# Nanobody mutations at an interface with the regulator Xre

The target was the HTH-type transcriptional regulator Xre from an unclassified *Pseudovibrio*.

Target sequence: MEKAAKQYESIGNRLRLIRDHTGLTQQEFAEKHGFNRARYNHWETGLRRISLDCAYKIRETYDITLDYIYLGREAGLPQSFIQTISKPTTKK

Starting nanobody, numbered sequentially: QVQLQESGGGLVQAGGSLRLSCAASGSLAGFVAYGWYRQAPGKEREFVATISWVGVTNYADSVKGRFTISRDNAKNTVYLQMNSLKPEDTAVYYCAVRIRESYGSTDYDLYWGQGTQVTVSS

Co-folded model of the target and the binder:
């Protein structure tokens, strides 16, 4: 039986990397930004797409670009976040 | 897996300071962050502070400006400097390590120390 693909998996994966940068659990990350935890989990798993208003809050907190969140473009990212997404040893 | 040893708890007068330490041993593959939590009698365990593997810190509002989390990567040790202590800071303090064992995991696996008692008297 074929599983349905999650439509927003790439966006969700990048949200997970942003949260790893902070070290916060889903509950802590959601509370910090005023998100409902269950809704945040749906964004991170890719079942739903994070809304622009909510993505903007993450950008305001960490200076992580909306182009990264939605499109995966790495230009303009903070150097500390680049360390989080570096490829050599991290299980991502 | 990961083992955690807290130290530095004790009895202190209000306004005083303590420094907690937590040494991690064992495998840290997939390490994401250290954290400090606390649990007062009759209350749920609450978040105090975290420091991510790249040095990003977060604090509970109740401790901001008074507590400082730091780490020594060479010793796999995390610290919590607690200043201007208040009686409401009285709790068992737990060190935690947050590990993502699998990329597909929804959240972290959390490993806990046994806790160290902090008592702040008036």
């Amino acid at each position: 039986m074929e599983k349905a693909a999650k439509q927003y998996e790439s966006i969700g994966n990048r949200l997970r990397l942003i949260r790893d940068h902070t070290g916060l659990t889903q509950q802590e990350f959601a509370e910090k930004h005023g998100f409902n935890r269950a809704r945040y989990n749906h964004w991170e798993t890719g079942l739903r797409r994070i809304s622009l208003d909510c993505a903007y809050k993450i950008r305001e907190t960490y200076d992580i670009t909306l182009d990264y969140i939605y499109l995966g473009r790495e230009a303009g990212l903070p150097q500390s976040f680049i360390q989080t997404i570096s490829k050599p040893t991290t299980k991502k | 897996q990961v083992q955690l040893q807290e130290s530095g708890g004790g009895l202190v007068q209000a306004g005083g300071s303590l420094r907690l330490s937590c040494a991690a041993s064992g495998s840290l593959a997939g390490f994401v962050a250290y954290g400090w939590y606390r649990q007062a009698p009759g209350k749920e365990r609450e978040f105090v502070a975290t420091i991510s593997w790249v040095g990003v810190t977060n604090y509970a509002d109740s401790v901001k400006g008074r507590f400082t989390i730091s780490r020594d990567n060479a010793k796999n040790t995390v610290y919590l400097q607690m200043n201007s202590l208040k009686p409401e800071d009285t709790a068992v303090y737990y060190c935690a390590v947050r590990i993502r064992e699998s990329y597909g995991s929804t959240d972290y696996d959390l490993y806990w120390g046994q806790g160290t008692q902090v008592t702040v008297s008036s």

All structures and binding changes came from a prediction model's assessment of each mutant, not from measurement.

## The loops around the target's G23

The first mutant carried R98L in the nanobody's CDR3. The arginine had hydrogen-bonded to the backbone of target G23 and formed a salt bridge with target E28. Predicted affinity was far lower, and the starting sequence remained the working design, the best so far and the parent of the next mutant. The model found no reliable binding arrangement, perhaps because leucine placed a nonpolar group against a polar patch.

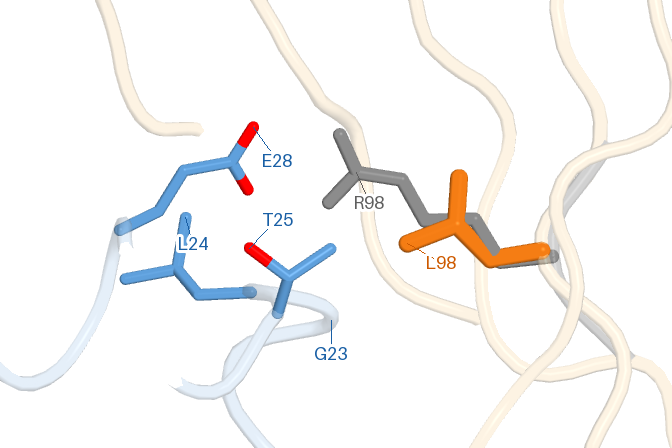
R98L laid onto the earlier pose near target G23 and E28, with the old side chain gray, the new one orange and target residues blue. Each close-up shows one of several predicted models, with close polar atoms joined by dashes; only those that persist from model to model count as bonds in the text.

In CDR2, T50I replaced a threonine that only grazed target T22 and L24. The modelled interaction was essentially unchanged, and the mutation was not kept. Isoleucine settled against target G23, but nanobody A33 lost its contact there and N58 lost a hydrogen bond to target T22. Gains and losses apparently balanced.

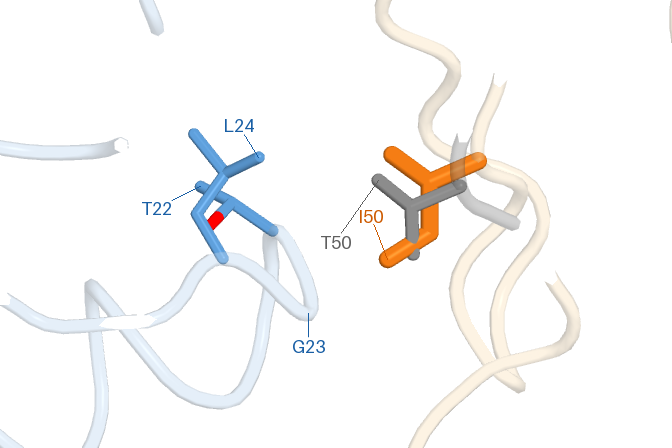
T50I beside target T22, G23 and L24.

Y103F removed the hydroxyl from a CDR3 tyrosine that lay against target N13 and hydrogen-bonded through its backbone to target R16. Predicted affinity held level, so tyrosine stayed. The phenylalanine rested on target K91 instead, suggesting that neither the hydroxyl nor the original contacts were essential.

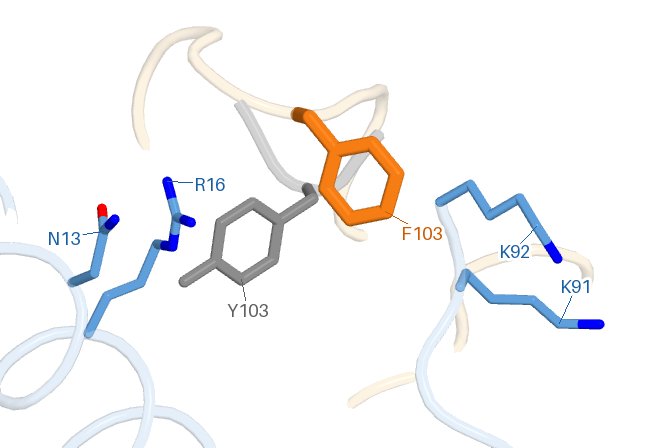
Y103F with target N13, R16 and K91.

R98N put a short amide in place of the arginine linking CDR3 to target G23 and E28. It was predicted to diminish binding severely and was discarded. No dependable complex emerged, so hydrogen-bonding ability alone appeared insufficient at this position.

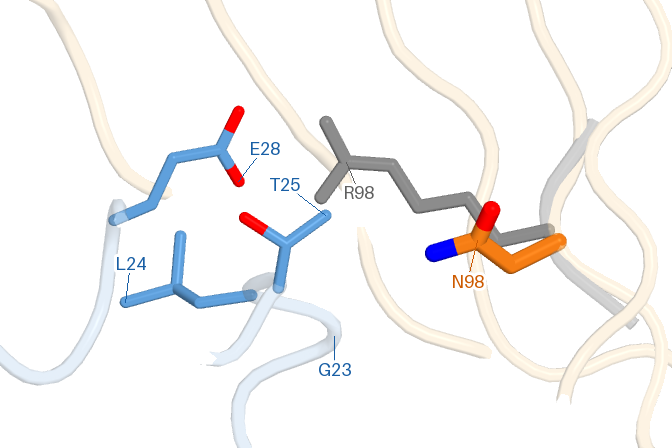
R98N laid onto the earlier pose near target G23 and E28.

## The edges of the interface

The next mutant combined W53F/S105D. The CDR2 tryptophan had packed against target Q83 and T84, while the CDR3 serine just brushed target R16. Predicted affinity was higher, and this became the working design. F53 kept the T84 contact, D105 had no consistent partner, and nanobody Y108 gained a hydrogen bond to target R19. The smaller ring may have fitted better, or the added negative charge may have suited the nearby target arginines, but neither mutation was tried alone.

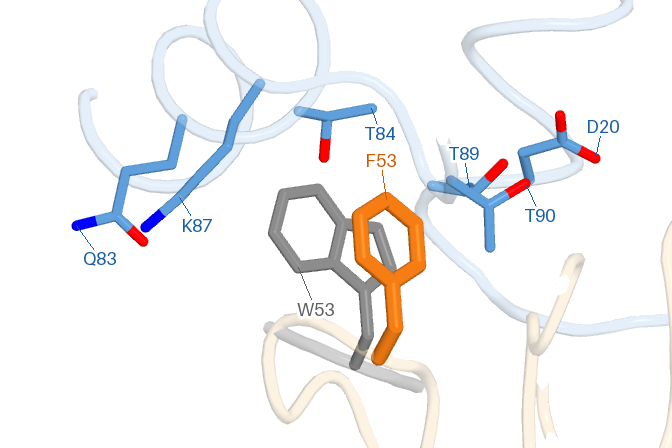
W53F with target D20, Q83 and T84.

L110Q changed a CDR3 leucine that made no lasting contact with the target. The modelled interaction got stronger, and the mutation joined the working design. Glutamine made no lasting contact either, so the contacts did not explain the gain.

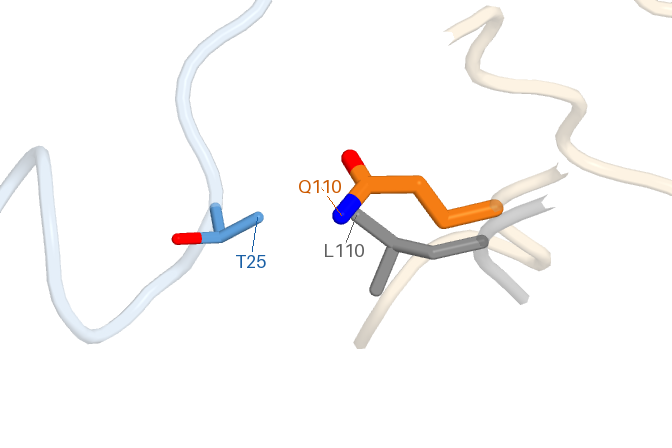
L110Q with target T25.

## CDR1 and the base of CDR3

A33P altered the CDR1 alanine that sat against target G23. The mutation was computed to be highly unfavorable and was dropped. The model could not place the mutant with confidence. Proline restricts the backbone and removes its amide hydrogen, and either effect could have disturbed this close approach.

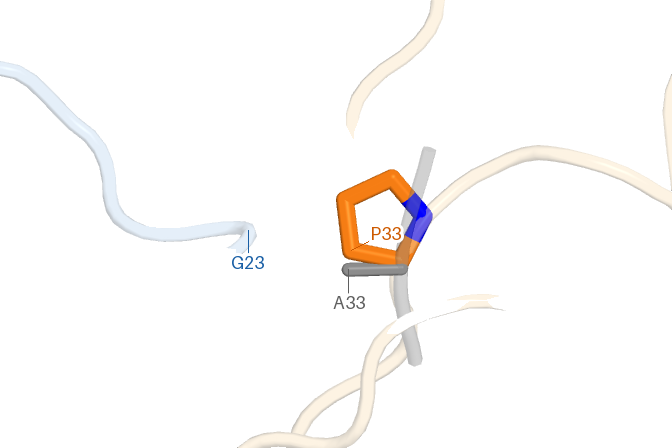
A33P laid onto the earlier pose at target G23.

Next door, V32S replaced a valine in faint contact with target D20 and G23. Predicted affinity fell, and valine was retained. The loss came despite a new hydrogen bond from serine to target K87. An exposed hydrogen bond competes with water and may not have repaid the loss of valine's support for the loop.

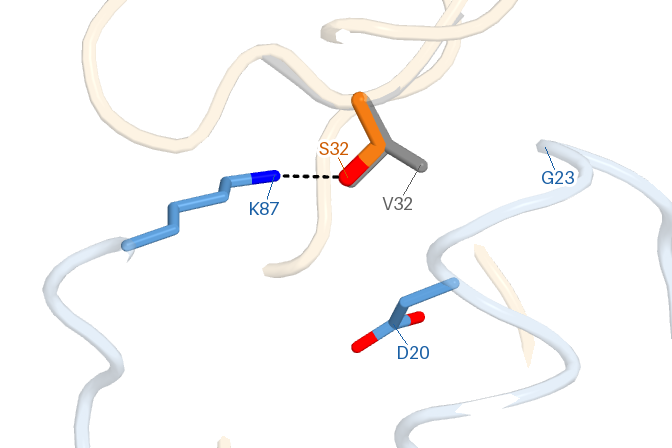
V32S with target D20, G23 and K87.

R98D reversed the charge of the CDR3 residue that bonded to target G23 and E28. The change was computed to be roughly neutral and was not adopted. Aspartate only skimmed target G23 and T25, while nanobody V32 and Y37 gained packing against target D20 and E28, respectively. The salt bridge therefore seemed dispensable, although the contacts did not explain why aspartate was tolerated when the similarly sized asparagine was not.

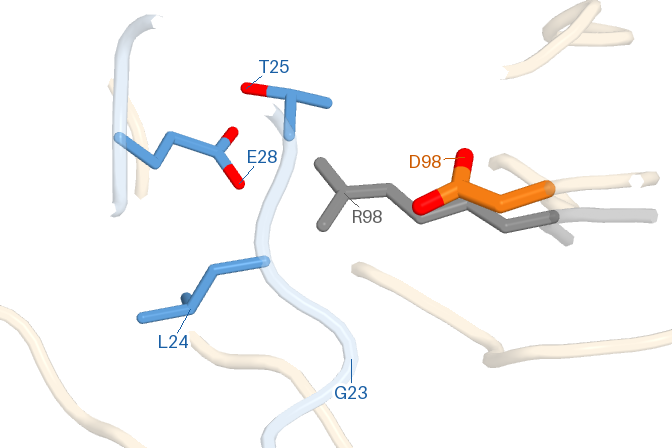
R98D with target G23, T25 and E28.

R98H exchanged the same arginine, with its bonds to target G23 and E28, for a compact ring. It was predicted to boost binding and entered the working design. Histidine gave up the salt bridge but kept the hydrogen bond to the G23 backbone. Nanobody V32 and Y37 gained the same packing as with aspartate, and nanobody A29 reached target K91. Histidine may have let its neighbors settle closer while still satisfying the target backbone.

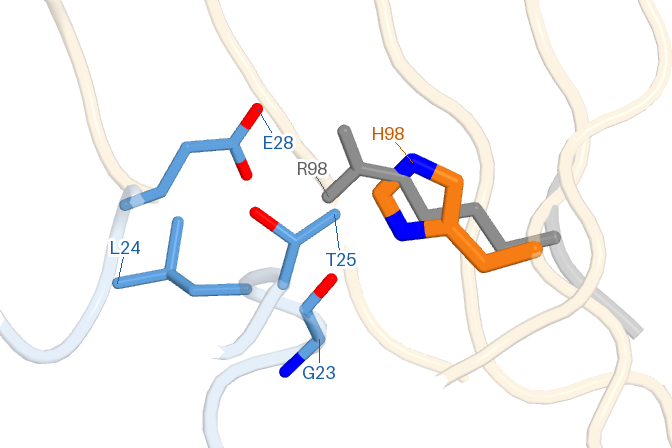
R98H with target G23, T25 and E28.

F31V shrank a CDR1 phenylalanine that only lightly touched target T89. The modelled interaction got weaker, so the working design stood. Valine had no stable partner, and nanobody A29 and F53 lost their respective contacts with target K91 and D20. The ring had probably helped position its neighbors.

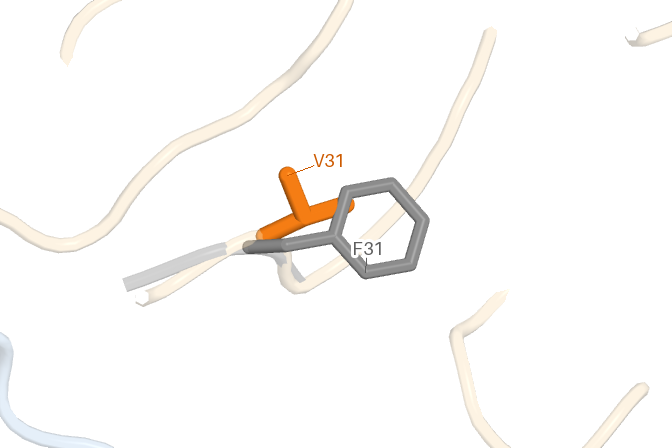
F31V, with no target residue close enough to be drawn.

A33L/H98R enlarged the nanobody alanine resting on target G23 and restored arginine in place of the histidine bonded to that glycine's backbone. Predicted affinity dropped steeply, and the pair was rejected. No credible binding mode remained. Because the previous working design differed from this mutant only by having A33, leucine was the likely cause, presumably too bulky for the space against G23.

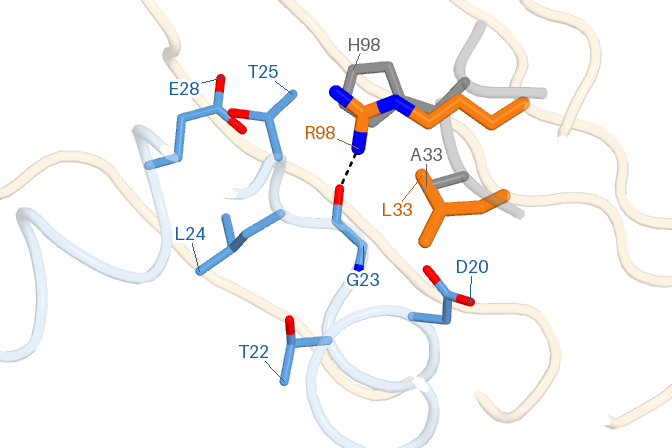
A33L/H98R with target D20, G23 and E28.

## The target's R19 region and its flanks

F31Y/Y108L changed two aromatic residues. F31 in CDR1 had grazed target T89, whereas Y108 in CDR3 had covered target R19, D20, L24 and T25 and hydrogen-bonded to both the side chain and backbone of D20. The combination was computed to be strongly unfavorable and was set aside. The nanobody shifted, with Y31 meeting target L17, D20, T84 and P88, L108 scarcely reaching target R19, and H98 losing its hydrogen bond. Removing the well-connected tyrosine was a plausible cause, but Y31 could also have driven the shift.

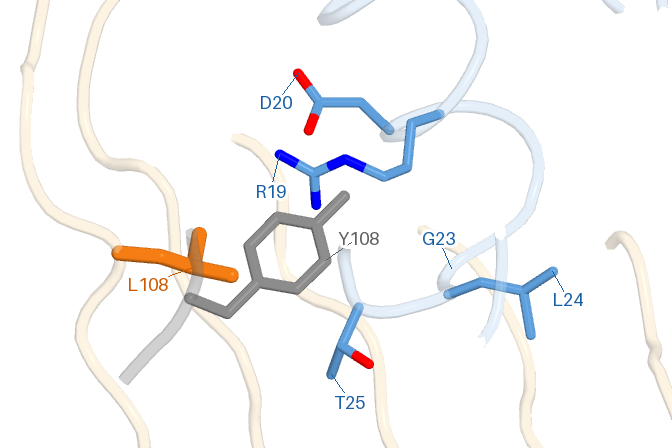
Y108L with target R19, D20, L24 and T25.

A29V/F31V placed two valines in CDR1, where alanine had leaned on target K91 and phenylalanine had brushed target T89. Predicted affinity was lower, and neither was kept. Both valines lacked consistent target contacts, and nanobody F53 again left target D20. The result resembled F31V alone, so A29V offered no evident rescue.

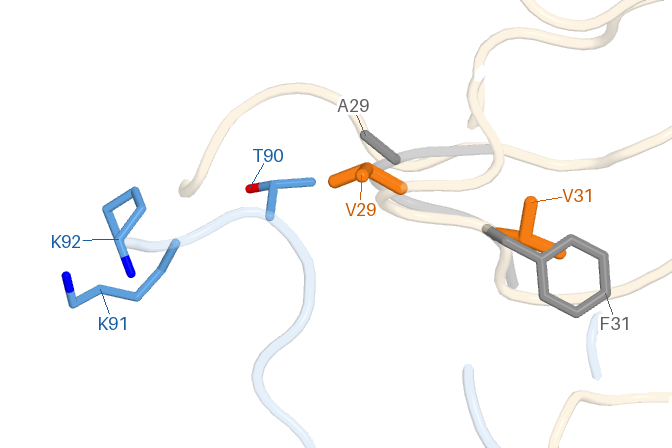
A29V/F31V near target T90, K91 and K92.

D107N neutralized a CDR3 aspartate that formed salt bridges with target R19 and R37, packed against target T25 and Q26, and hydrogen-bonded to the Q26 backbone. The modelled interaction got much weaker, and aspartate stayed. Asparagine preserved the packing and hydrogen-bonded to R19, but both salt bridges and the backbone bond disappeared. Since the two side chains are nearly the same size, the lost charge was the probable explanation.

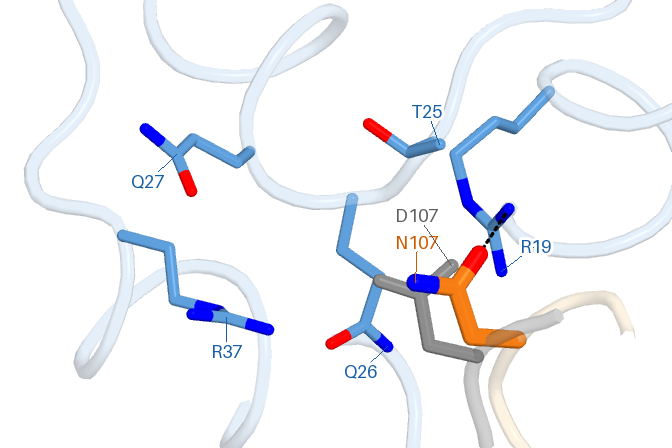
D107N with target R19, Q26 and R37.

T50E introduced an acid at the CDR2 position that now packed against target L24. It was predicted to diminish binding sharply and was not carried forward. The model gave no trustworthy complex. Threonine and isoleucine had both been accommodated, so the likely problem was a charge confined beside target L24 and near target E28.

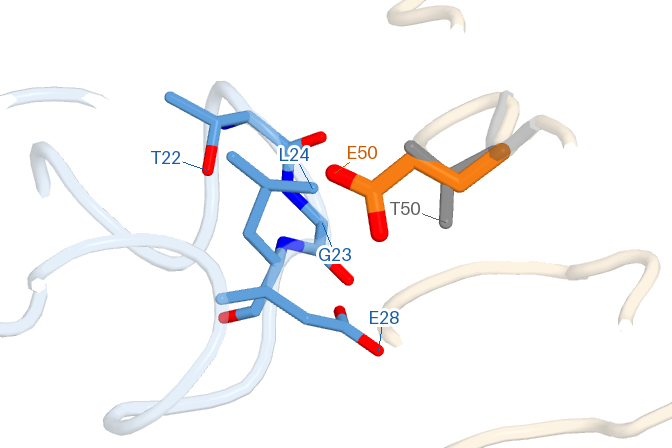
T50E laid onto the earlier pose near target L24 and E28.

A29S/G104Y changed the CDR1 alanine touching target K91 and a CDR3 glycine with no regular target contact. Predicted affinity was about the same, and the working design was left as it was. Neither new side chain engaged the target consistently, although nanobody V32 gained contact with target T89 and Y103 hydrogen-bonded to target R16. Both positions seemed peripheral, though opposing effects could have cancelled.

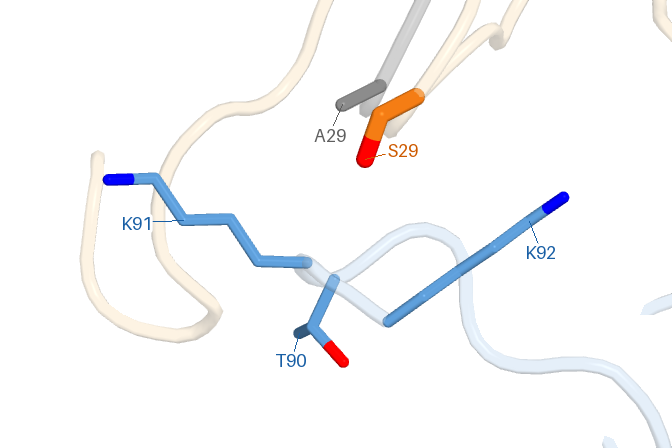
A29S near target T90, K91 and K92.

## What the target favored

The best design overall carried W53F/R98H/S105D/L110Q. Its interface was modelled with confidence, and its predicted affinity was far higher than that of the starting nanobody.

Final sequence: QVQLQESGGGLVQAGGSLRLSCAASGSLAGFVAYGWYRQAPGKEREFVATISFVGVTNYADSVKGRFTISRDNAKNTVYLQMNSLKPEDTAVYYCAVHIRESYGDTDYDQYWGQGTQVTVSS

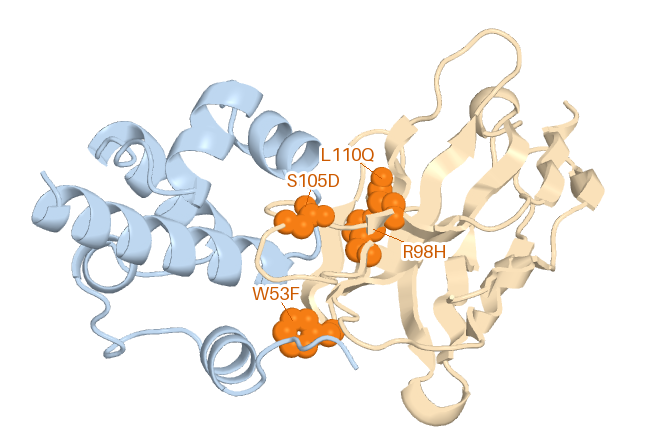
The final complex, with the target pale blue, the nanobody pale orange and side chains that differ from the start shown as orange spheres.

The predictions favored a close fit around the target segment from R19 to E28. On the nanobody, that meant an acidic D107 facing target R19 and R37, a small A33 against target G23, and H98 hydrogen-bonding to the G23 backbone. They also favored an uncharged residue at position 50, beside target L24, and supported keeping Y108 across target D20, although that tyrosine was never changed alone. Nanobody Y37, F47, N58 and R100 supplied further contacts that went untested.

Toward the edges, the model preferred the nanobody's hydrophobic F31 and V32, the F53/D105 pair and a polar Q110. The changes to avoid, by these predictions, were proline or leucine at 33, glutamate at 50, leucine or asparagine at 98, smaller replacements for F31 or V32, and loss of the negative charge at 107.